The target is a Knr4/Smi1-like domain-containing protein from Bacillales.

Target sequence: MKLKQLFQNKKVLFTGGVELSEVEKAEKELSVSFPEDYKELLIEYGAISVGSHEISALGVEGDLNVVELTKEEREFAPNNELQEYIVIQNLGIEGLLIVLDSEGNVYEYVNGKFKKIYKDFYSYLKMEICV

Starting nanobody, numbered sequentially along the chain: QVQLQESGGGLVQAGGSLRLSCAASGNIDSIYAMGWYRQAPGKEREFVAAIFWSGKTAYADSVKGRFTISRDNAKNTVYLQMNSLKPEDTAVYYCASDPNGYWGQGTQVTVSS

Predicted complex (target, then binder):
Amino acid sequence: MKLKQLFQNKKVLFTGGVELSEVEKAEKELSVSFPEDYKELLIEYGAISVGSHEISALGVEGDLNVVELTKEEREFAPNNELQEYIVIQNLGIEGLLIVLDSEGNVYEYVNGKFKKIYKDFYSYLKMEICV
Amino acid sequence: QVQLQESGGGLVQAGGSLRLSCAASGNIDSIYAMGWYRQAPGKEREFVAAIFWSGKTAYADSVKGRFTISRDNAKNTVYLQMNSLKPEDTAVYYCASDPNGYWGQGTQVTVSS
Repeated sequence: MKLKQLFQNKKVLFTGGVELSEVEKAEKELSVSFPEDYKELLIEYGAISVGSHEISALGVEGDLNVVELTKEEREFAPNNELQEYIVIQNLGIEGLLIVLDSEGNVYEYVNGKFKKIYKDFYSYLKMEICV
Repeated sequence: QVQLQESGGGLVQAGGSLRLSCAASGNIDSIYAMGWYRQAPGKEREFVAAIFWSGKTAYADSVKGRFTISRDNAKNTVYLQMNSLKPEDTAVYYCASDPNGYWGQGTQVTVSS
């Protein structure tokens, strides 16, 4: 359980995890396979807050539901370019998003441009969120 | 060190309303987000609502549309407005900024049919 070790001695607000069946429903709804480390977050923690950072998940309604967030951002994105991605965080800085692909790559996305910043979600959490 | 104090619970008839308060004191600069959780007899503690540093909010499916979380930074207090209460909302309600750490004392909400 990599996330438990990562959150050790961190103040983490979490909303609570969901069952695997709910994760599978979300994958079907978004037509994207979720990376295993992100699924660990969804199952064990739900949406989280660490410092000023907020990561979207399942099992909640409102601003931090990852399916709702991803669908909303897909509607605005040009050329259907977000259809194979999930949006896990809206940083609130001129449309800057953090997105994942099915292979677990982590990107900054803004104005139709992707910048890969980490090769997996765990690294993103470790290096940017749980500093 | 942060201290959290819940208040505002009580007995209310179904369809009624209550407002819970969570007052924070001590090292409040270390608080970024605040959540409400509840525990009914014989059940595990469950998430109800949270307000985050950004002002974003999240709600459990069972309470969305009926409950509203808000924050008054001048009073270092987070509120949970609970409308259209149902007997299944009966529980001890807790506020927390870190549910793996320390909890508030809790406040009993009882909704009679």

Every structure and outcome here comes from computation, and none has been measured at the bench.

## Step 1: Phe52→Ser

We begin in the binder's CDR2 with Phe52→Ser. The phenylalanine rests against the target's Leu13, Ser49, Glu54 and Leu64. Against our reference, the starting design, predicted binding strongly favors the reference. The variant finds no reliable pose, probably because a small polar side chain cannot cover those leucines.

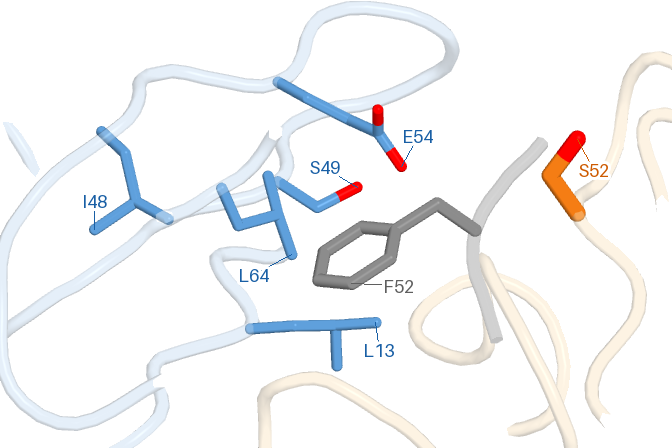
Phe52→Ser near target Leu13, Glu54 and Leu64, with the old side chain gray, the new one orange and target residues blue. Throughout, dashed lines are the polar contacts of just the one model drawn; the text counts only contacts that most of the models share.

## Step 2: Tyr32→Asn, Trp53→Lys, Pro99→Asp

These swaps span all three CDRs. Tyr32 lies against target Gly51 and Ser52, Trp53 meets Ser52 and hydrogen-bonds through its backbone to Glu54, and Pro99 touches Leu13 and Phe14. The model reports a large regression.

The binder shifts. Asn32 hydrogen-bonds to target Ser49 and Gly51, Asp99 pairs with Lys11, and Lys53 holds nothing steadily. The new polar links apparently cannot replace the lost ring contacts, though we cannot blame any one swap.

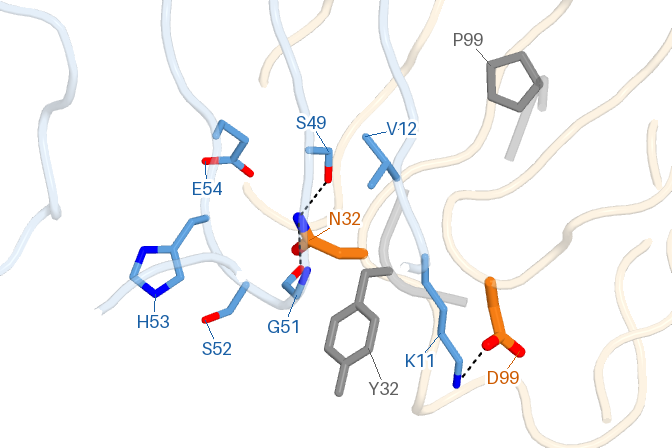
Tyr32→Asn and Pro99→Asp, with target Lys11, Ser49, Gly51 and Ser52.

## Step 3: Tyr32→Thr, Phe52→Lys

Now two aromatics change together, Tyr32 from the target's Gly51–Ser52 loop and Phe52 from its leucine patch. If tested, this variant is expected to finish far behind. No dependable pose emerges. Placing a charge beside leucines is plausibly costly, but the swaps are not separated.

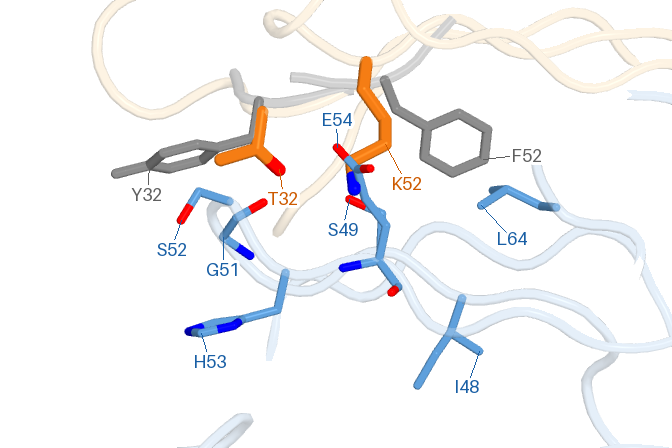
Phe52→Lys and Tyr32→Thr laid onto the reference pose, near target Gly51, Ser52, Glu54 and Leu64.

## Step 4: Asp98→Leu

In CDR3, Asp98 sits against the target's Lys11, and we make it leucine. The predicted advantage goes to the reference, by a wide margin. The model cannot place the variant with confidence, suggesting that this spot beside a lysine prefers a small acidic group to a hydrocarbon.

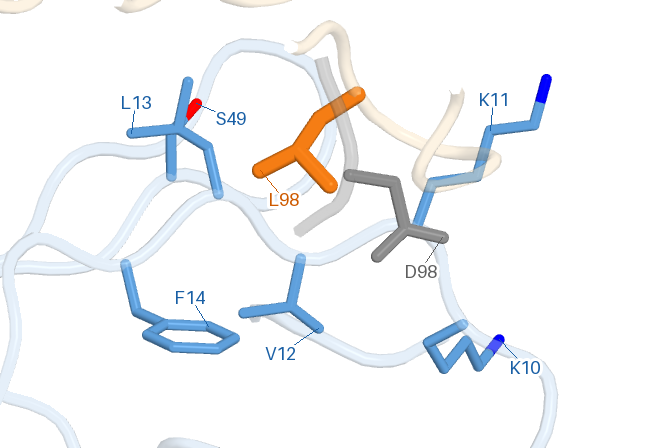
Asp98→Leu laid onto the reference pose, beside target Lys11, Val12 and Leu13.

## Step 5: Tyr32→Asn

Here Tyr32→Asn comes alone, replacing the ring that covers target Gly51 and Ser52. Computed binding regresses. Asparagine reaches only Gly51. Glycine leaves its backbone exposed, and a broad ring probably covers that surface better.

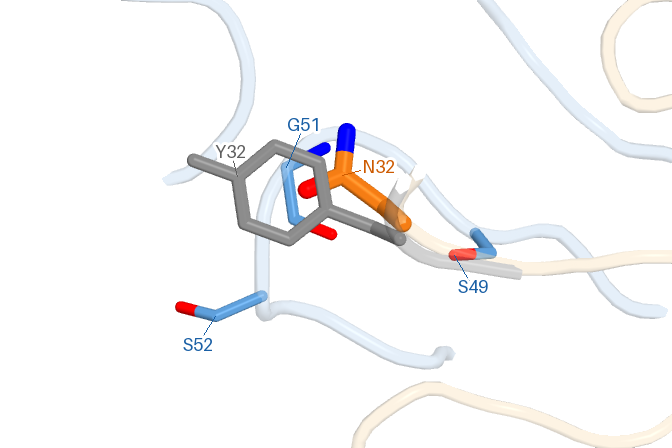
Tyr32→Asn beside target Ser49, Gly51 and Ser52.

## Step 6: Ser97→Asp

The binder's Ser97, in CDR3, only grazes target Val12 and Leu13. With aspartate there, the design is predicted to come out ahead, and it becomes our reference.

Asp97 forms a salt bridge with target Lys11, and the backbone of binder Ser30 gains a hydrogen bond to the same lysine. A nearly idle position now meets an opposite charge, which likely explains the gain.

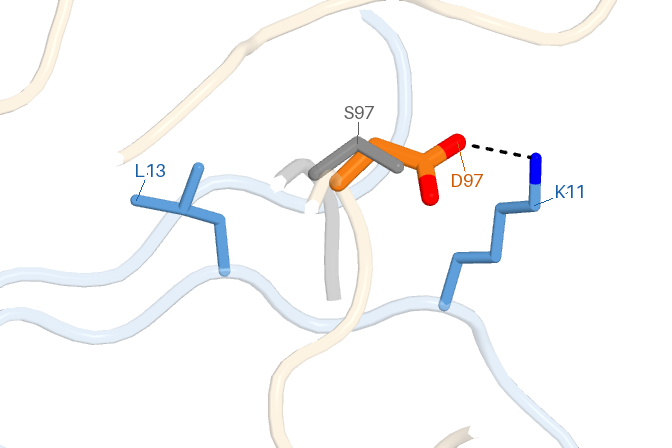
Ser97→Asp with target Lys11 and Leu13.

## Step 7: Phe52→Val

We return to Phe52, against target Leu13 and Leu64, and try valine. The prediction heavily favors the reference, and the variant has no convincing pose. Valine is hydrophobic but short, so this site seems to need reach and area too.

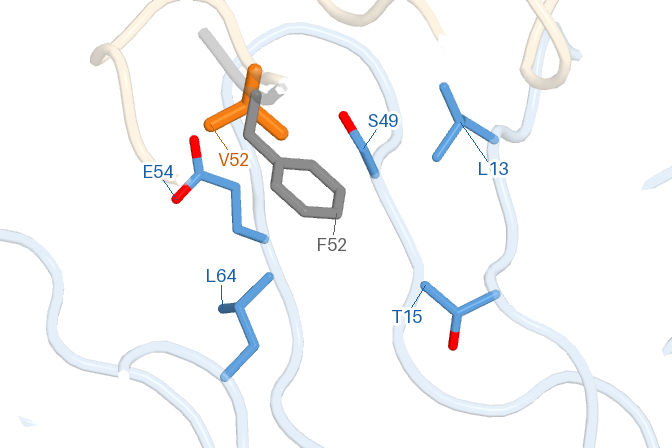
Phe52→Val laid onto the reference pose, near target Leu13, Glu54 and Leu64.

## Step 8: Tyr32→Ser

Serine takes the place of Tyr32 over target Gly51 and Ser52. The modelled result is a regression. Ser32 makes no lasting contact, binder Ser30 loses its hydrogen bonds to target Lys11, and binder Pro99 leaves Leu13. The ring may help seat neighboring residues.

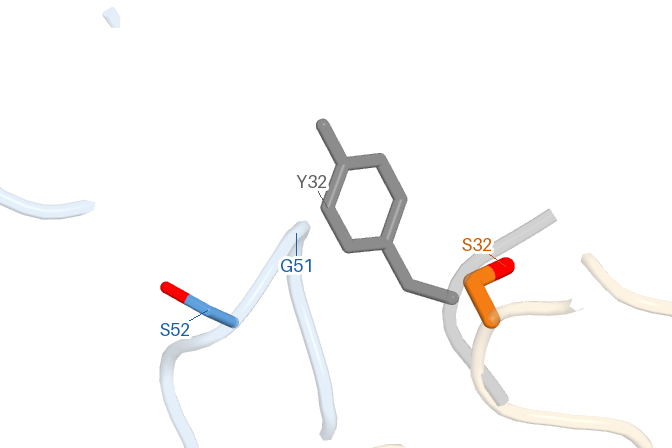
Tyr32→Ser beside target Gly51 and Ser52.

## Step 9: Tyr32→Asp, Asp97→Ser, Pro99→Thr

These swaps replace the ring on target Gly51 and Ser52, the acid paired with Lys11, and the proline against Leu13 and Phe14. We expect the variant to land well behind the reference.

Asp32 keeps the tyrosine's partners, but the salt bridge goes, Thr99 touches Lys11 instead, and binder Asn100 loses target Phe14. Weaker coverage of Leu13 and Phe14 may contribute, though the costs cannot be divided.

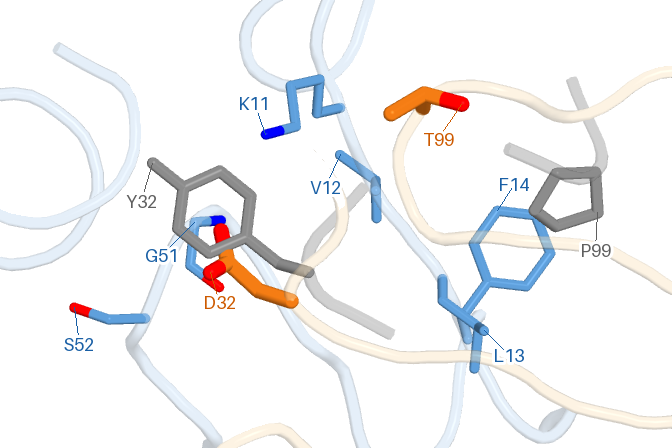
Tyr32→Asp and Pro99→Thr, with target Lys11, Leu13, Phe14, Gly51 and Ser52.

## Step 10: Asp29→Ser, Asp97→Ser, Asn100→Arg

Asp29, in CDR1, has no regular partner, Asp97 pairs with target Lys11, and Asn100, in CDR3, touches Phe14. In predicted binding, the advantage goes to the variant, and all three swaps carry forward.

Ser29 stays idle and Ser97 gives up the salt bridge. Arg100 lies along target Phe7, Val12 and Phe14 and hydrogen-bonds to the backbones of Phe7 and Lys10. In CDR2, Ala50 picks up target Leu13, and Lys56 bonds to Asn90's backbone. Arginine's long stem and hydrogen-donating tip make it the likeliest contributor, but it is never tried alone.

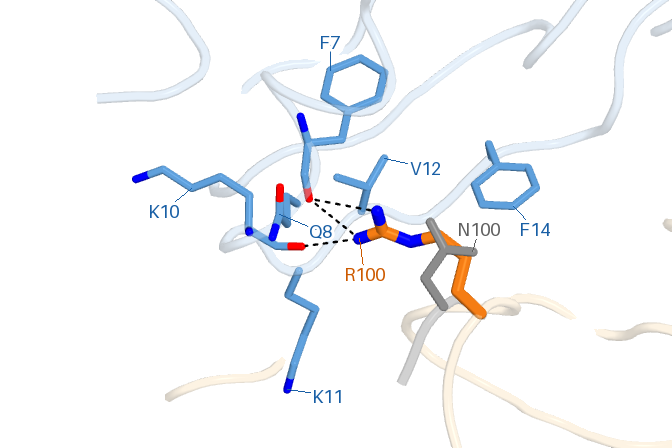
Asn100→Arg among target Phe7, Lys10, Val12 and Phe14.

## Step 11: Ser30→Val, Met34→Trp

Both positions are in CDR1, where Ser30 brushes target Lys11 and Met34 brushes Leu13. The computation shows a steep regression.

Val30 has no stable contact, and Trp34 still only skims Leu13. Despite some new contacts elsewhere, binder Ala33 and Ala50 lose Leu13, and Lys56 loses its salt bridge to target Glu54. The added bulk may disturb how the loops sit.

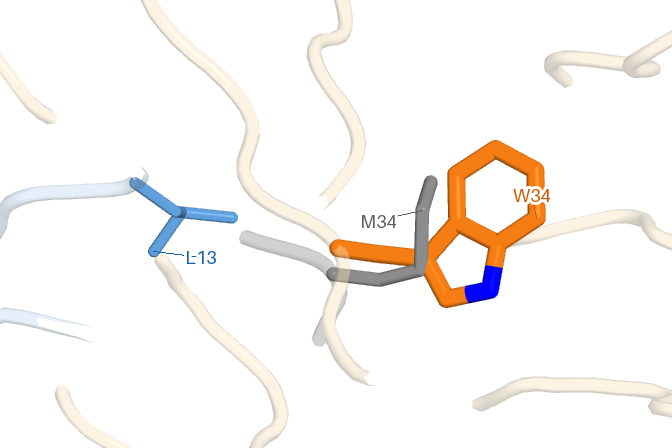
Met34→Trp near target Leu13.

## Step 12: Tyr59→Trp, Tyr102→Gln

Tyr59, in CDR2, shares a backbone hydrogen bond with target Glu61, while Tyr102, in CDR3, has no steady partner. This pair is predicted to come out ahead, and it gives us a new reference.

Trp59 keeps the backbone bond and adds contact with Glu61 and Gly62. Gln102 remains unengaged. The larger ring is the visible explanation, although an indirect effect of Gln102 remains possible.

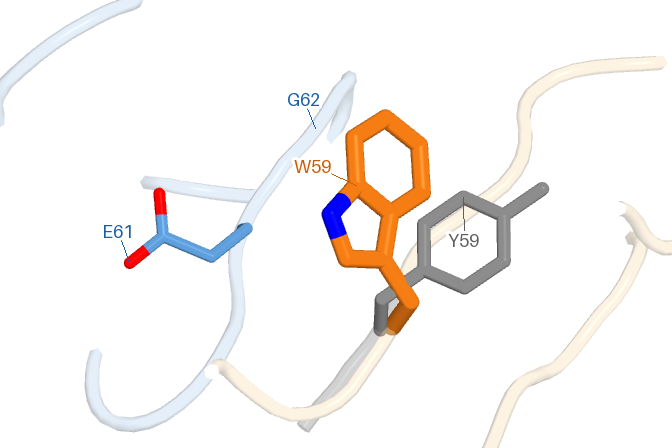
Tyr59→Trp beside target Glu61 and Gly62.

## Step 13: Asp98→Met

Asp98 now touches target Lys11 and Val12 and hydrogen-bonds to Val12's backbone. Put methionine there, and predicted binding is overwhelmingly on the reference's side. No reliable pose appears. Flexible methionine fares like leucine, suggesting that aspartate's compact polar group is what matters.

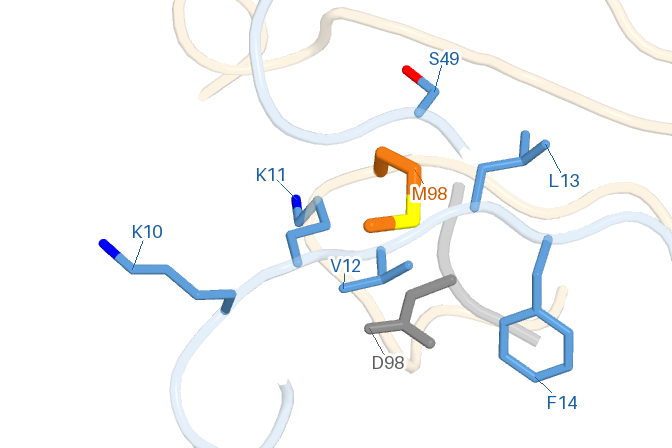
Asp98→Met laid onto the reference pose, beside target Lys11, Val12 and Leu13.

## Step 14: Tyr32→Ser, Lys56→Tyr, Ser97→Asn

Tyr32 covers target Gly51 and Ser52. Lys56 pairs with Glu54, touches Asp63 and bonds to Asn90's backbone, while Ser97 shares a backbone bond with Leu13. Together, the swaps give a predicted regression.

Ser32 bonds to target Gly51, Tyr56 leans on Asp63 and Leu64 without a salt bridge, and Asn97 touches Lys11. Tyr32→Ser was already unfavorable alone, so we learn little about the other two.

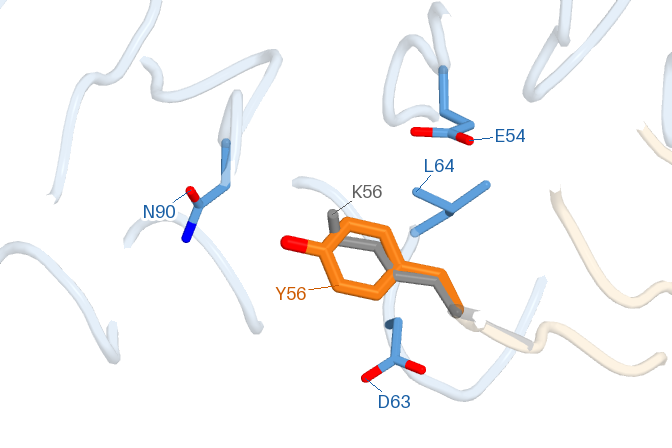
Lys56→Tyr with target Glu54, Asp63, Leu64 and Asn90.

## Step 15: Phe52→Tyr

This swap adds a hydroxyl to the ring lying against target Leu13, Ser49, Glu54 and Leu64. The variant is expected to finish about level, so the reference stays. Tyr52 keeps the same partners, with small contact changes elsewhere. Given serine and valine, the aromatic ring appears to be the important feature.

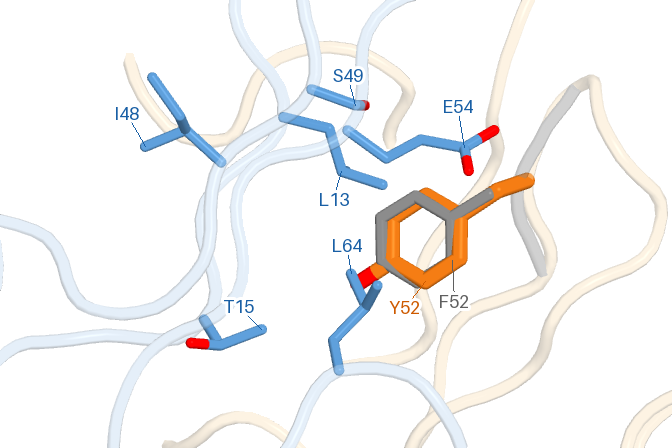
Phe52→Tyr among target Leu13, Ser49, Glu54 and Leu64.

## Step 16: Trp53→Tyr

Next door, Trp53 rests on target Ser52, and we try tyrosine. Predicted binding is roughly a tie, and we keep tryptophan. Tyr53 meets the same serine, so the smaller ring seems sufficient.

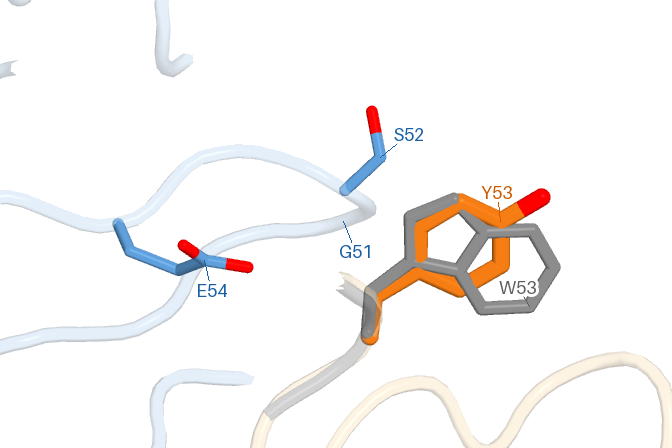
Trp53→Tyr beside target Gly51, Ser52 and Glu54.

## Step 17: Tyr32→Gln, Ala58→Met

Tyr32 sits on target Gly51 and Ser52, and Ala58, in CDR2, touches Val60. Swapping both produces a large computed regression.

Met58 spreads along the target from Val60 to Leu64, but Gln32 has no consistent partner, and the binder's hydrogen bonds from Ser30 to target Lys11 and from Lys56 to Asn90 disappear. Losing Tyr32 probably contributes, and methionine's own effect is unresolved.

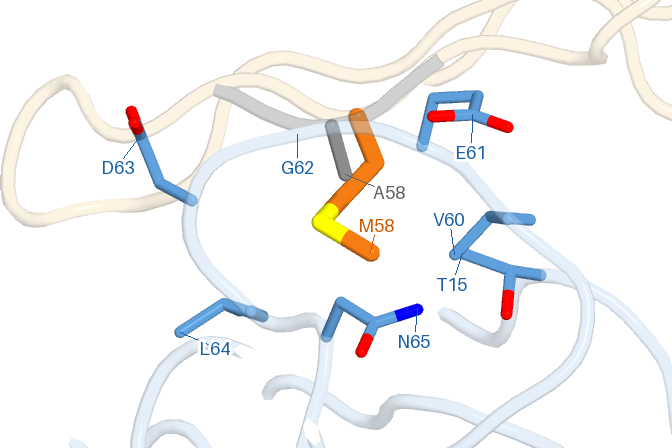
Ala58→Met along the target's Val60 to Leu64 loop.

## What this target wants

The best design comes from step 12 and is predicted to bind far better than the start, with a confidently modelled interface. It carries Asp29→Ser, Tyr59→Trp, Asn100→Arg and Tyr102→Gln, with position 97 back at serine.

Final sequence: QVQLQESGGGLVQAGGSLRLSCAASGNISSIYAMGWYRQAPGKEREFVAAIFWSGKTAWADSVKGRFTISRDNAKNTVYLQMNSLKPEDTAVYYCASDPRGQWGQGTQVTVSS

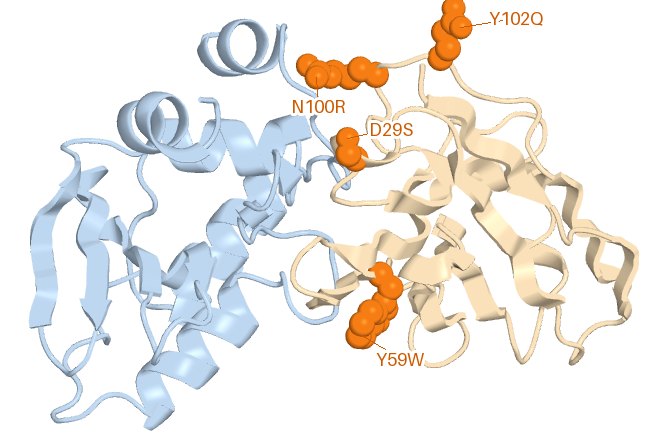
The final complex, with the target pale blue, the binder pale orange and side chains that differ from the start as orange spheres.

The predictions favor aromatic rings on the binder: phenylalanine or tyrosine at 52 against target Leu13 and Leu64, tyrosine at 32 over Gly51 and Ser52, and tryptophan or tyrosine at 53. They also favor Asp98 beside target Lys11 and Val12.

With less certainty, since the swaps came in groups, they support Arg100 reaching toward target Phe7, Trp59 against Glu61 and Gly62, and keeping Pro99 on Leu13 and Phe14 and Lys56 paired with Glu54. An acid at 97 helps in one modelled setting, but the best design does without it.

The predictions argue against small side chains at binder position 52, shorter polar ones at 32 and hydrophobic ones at 98, and more tentatively against added bulk at 30 and 34.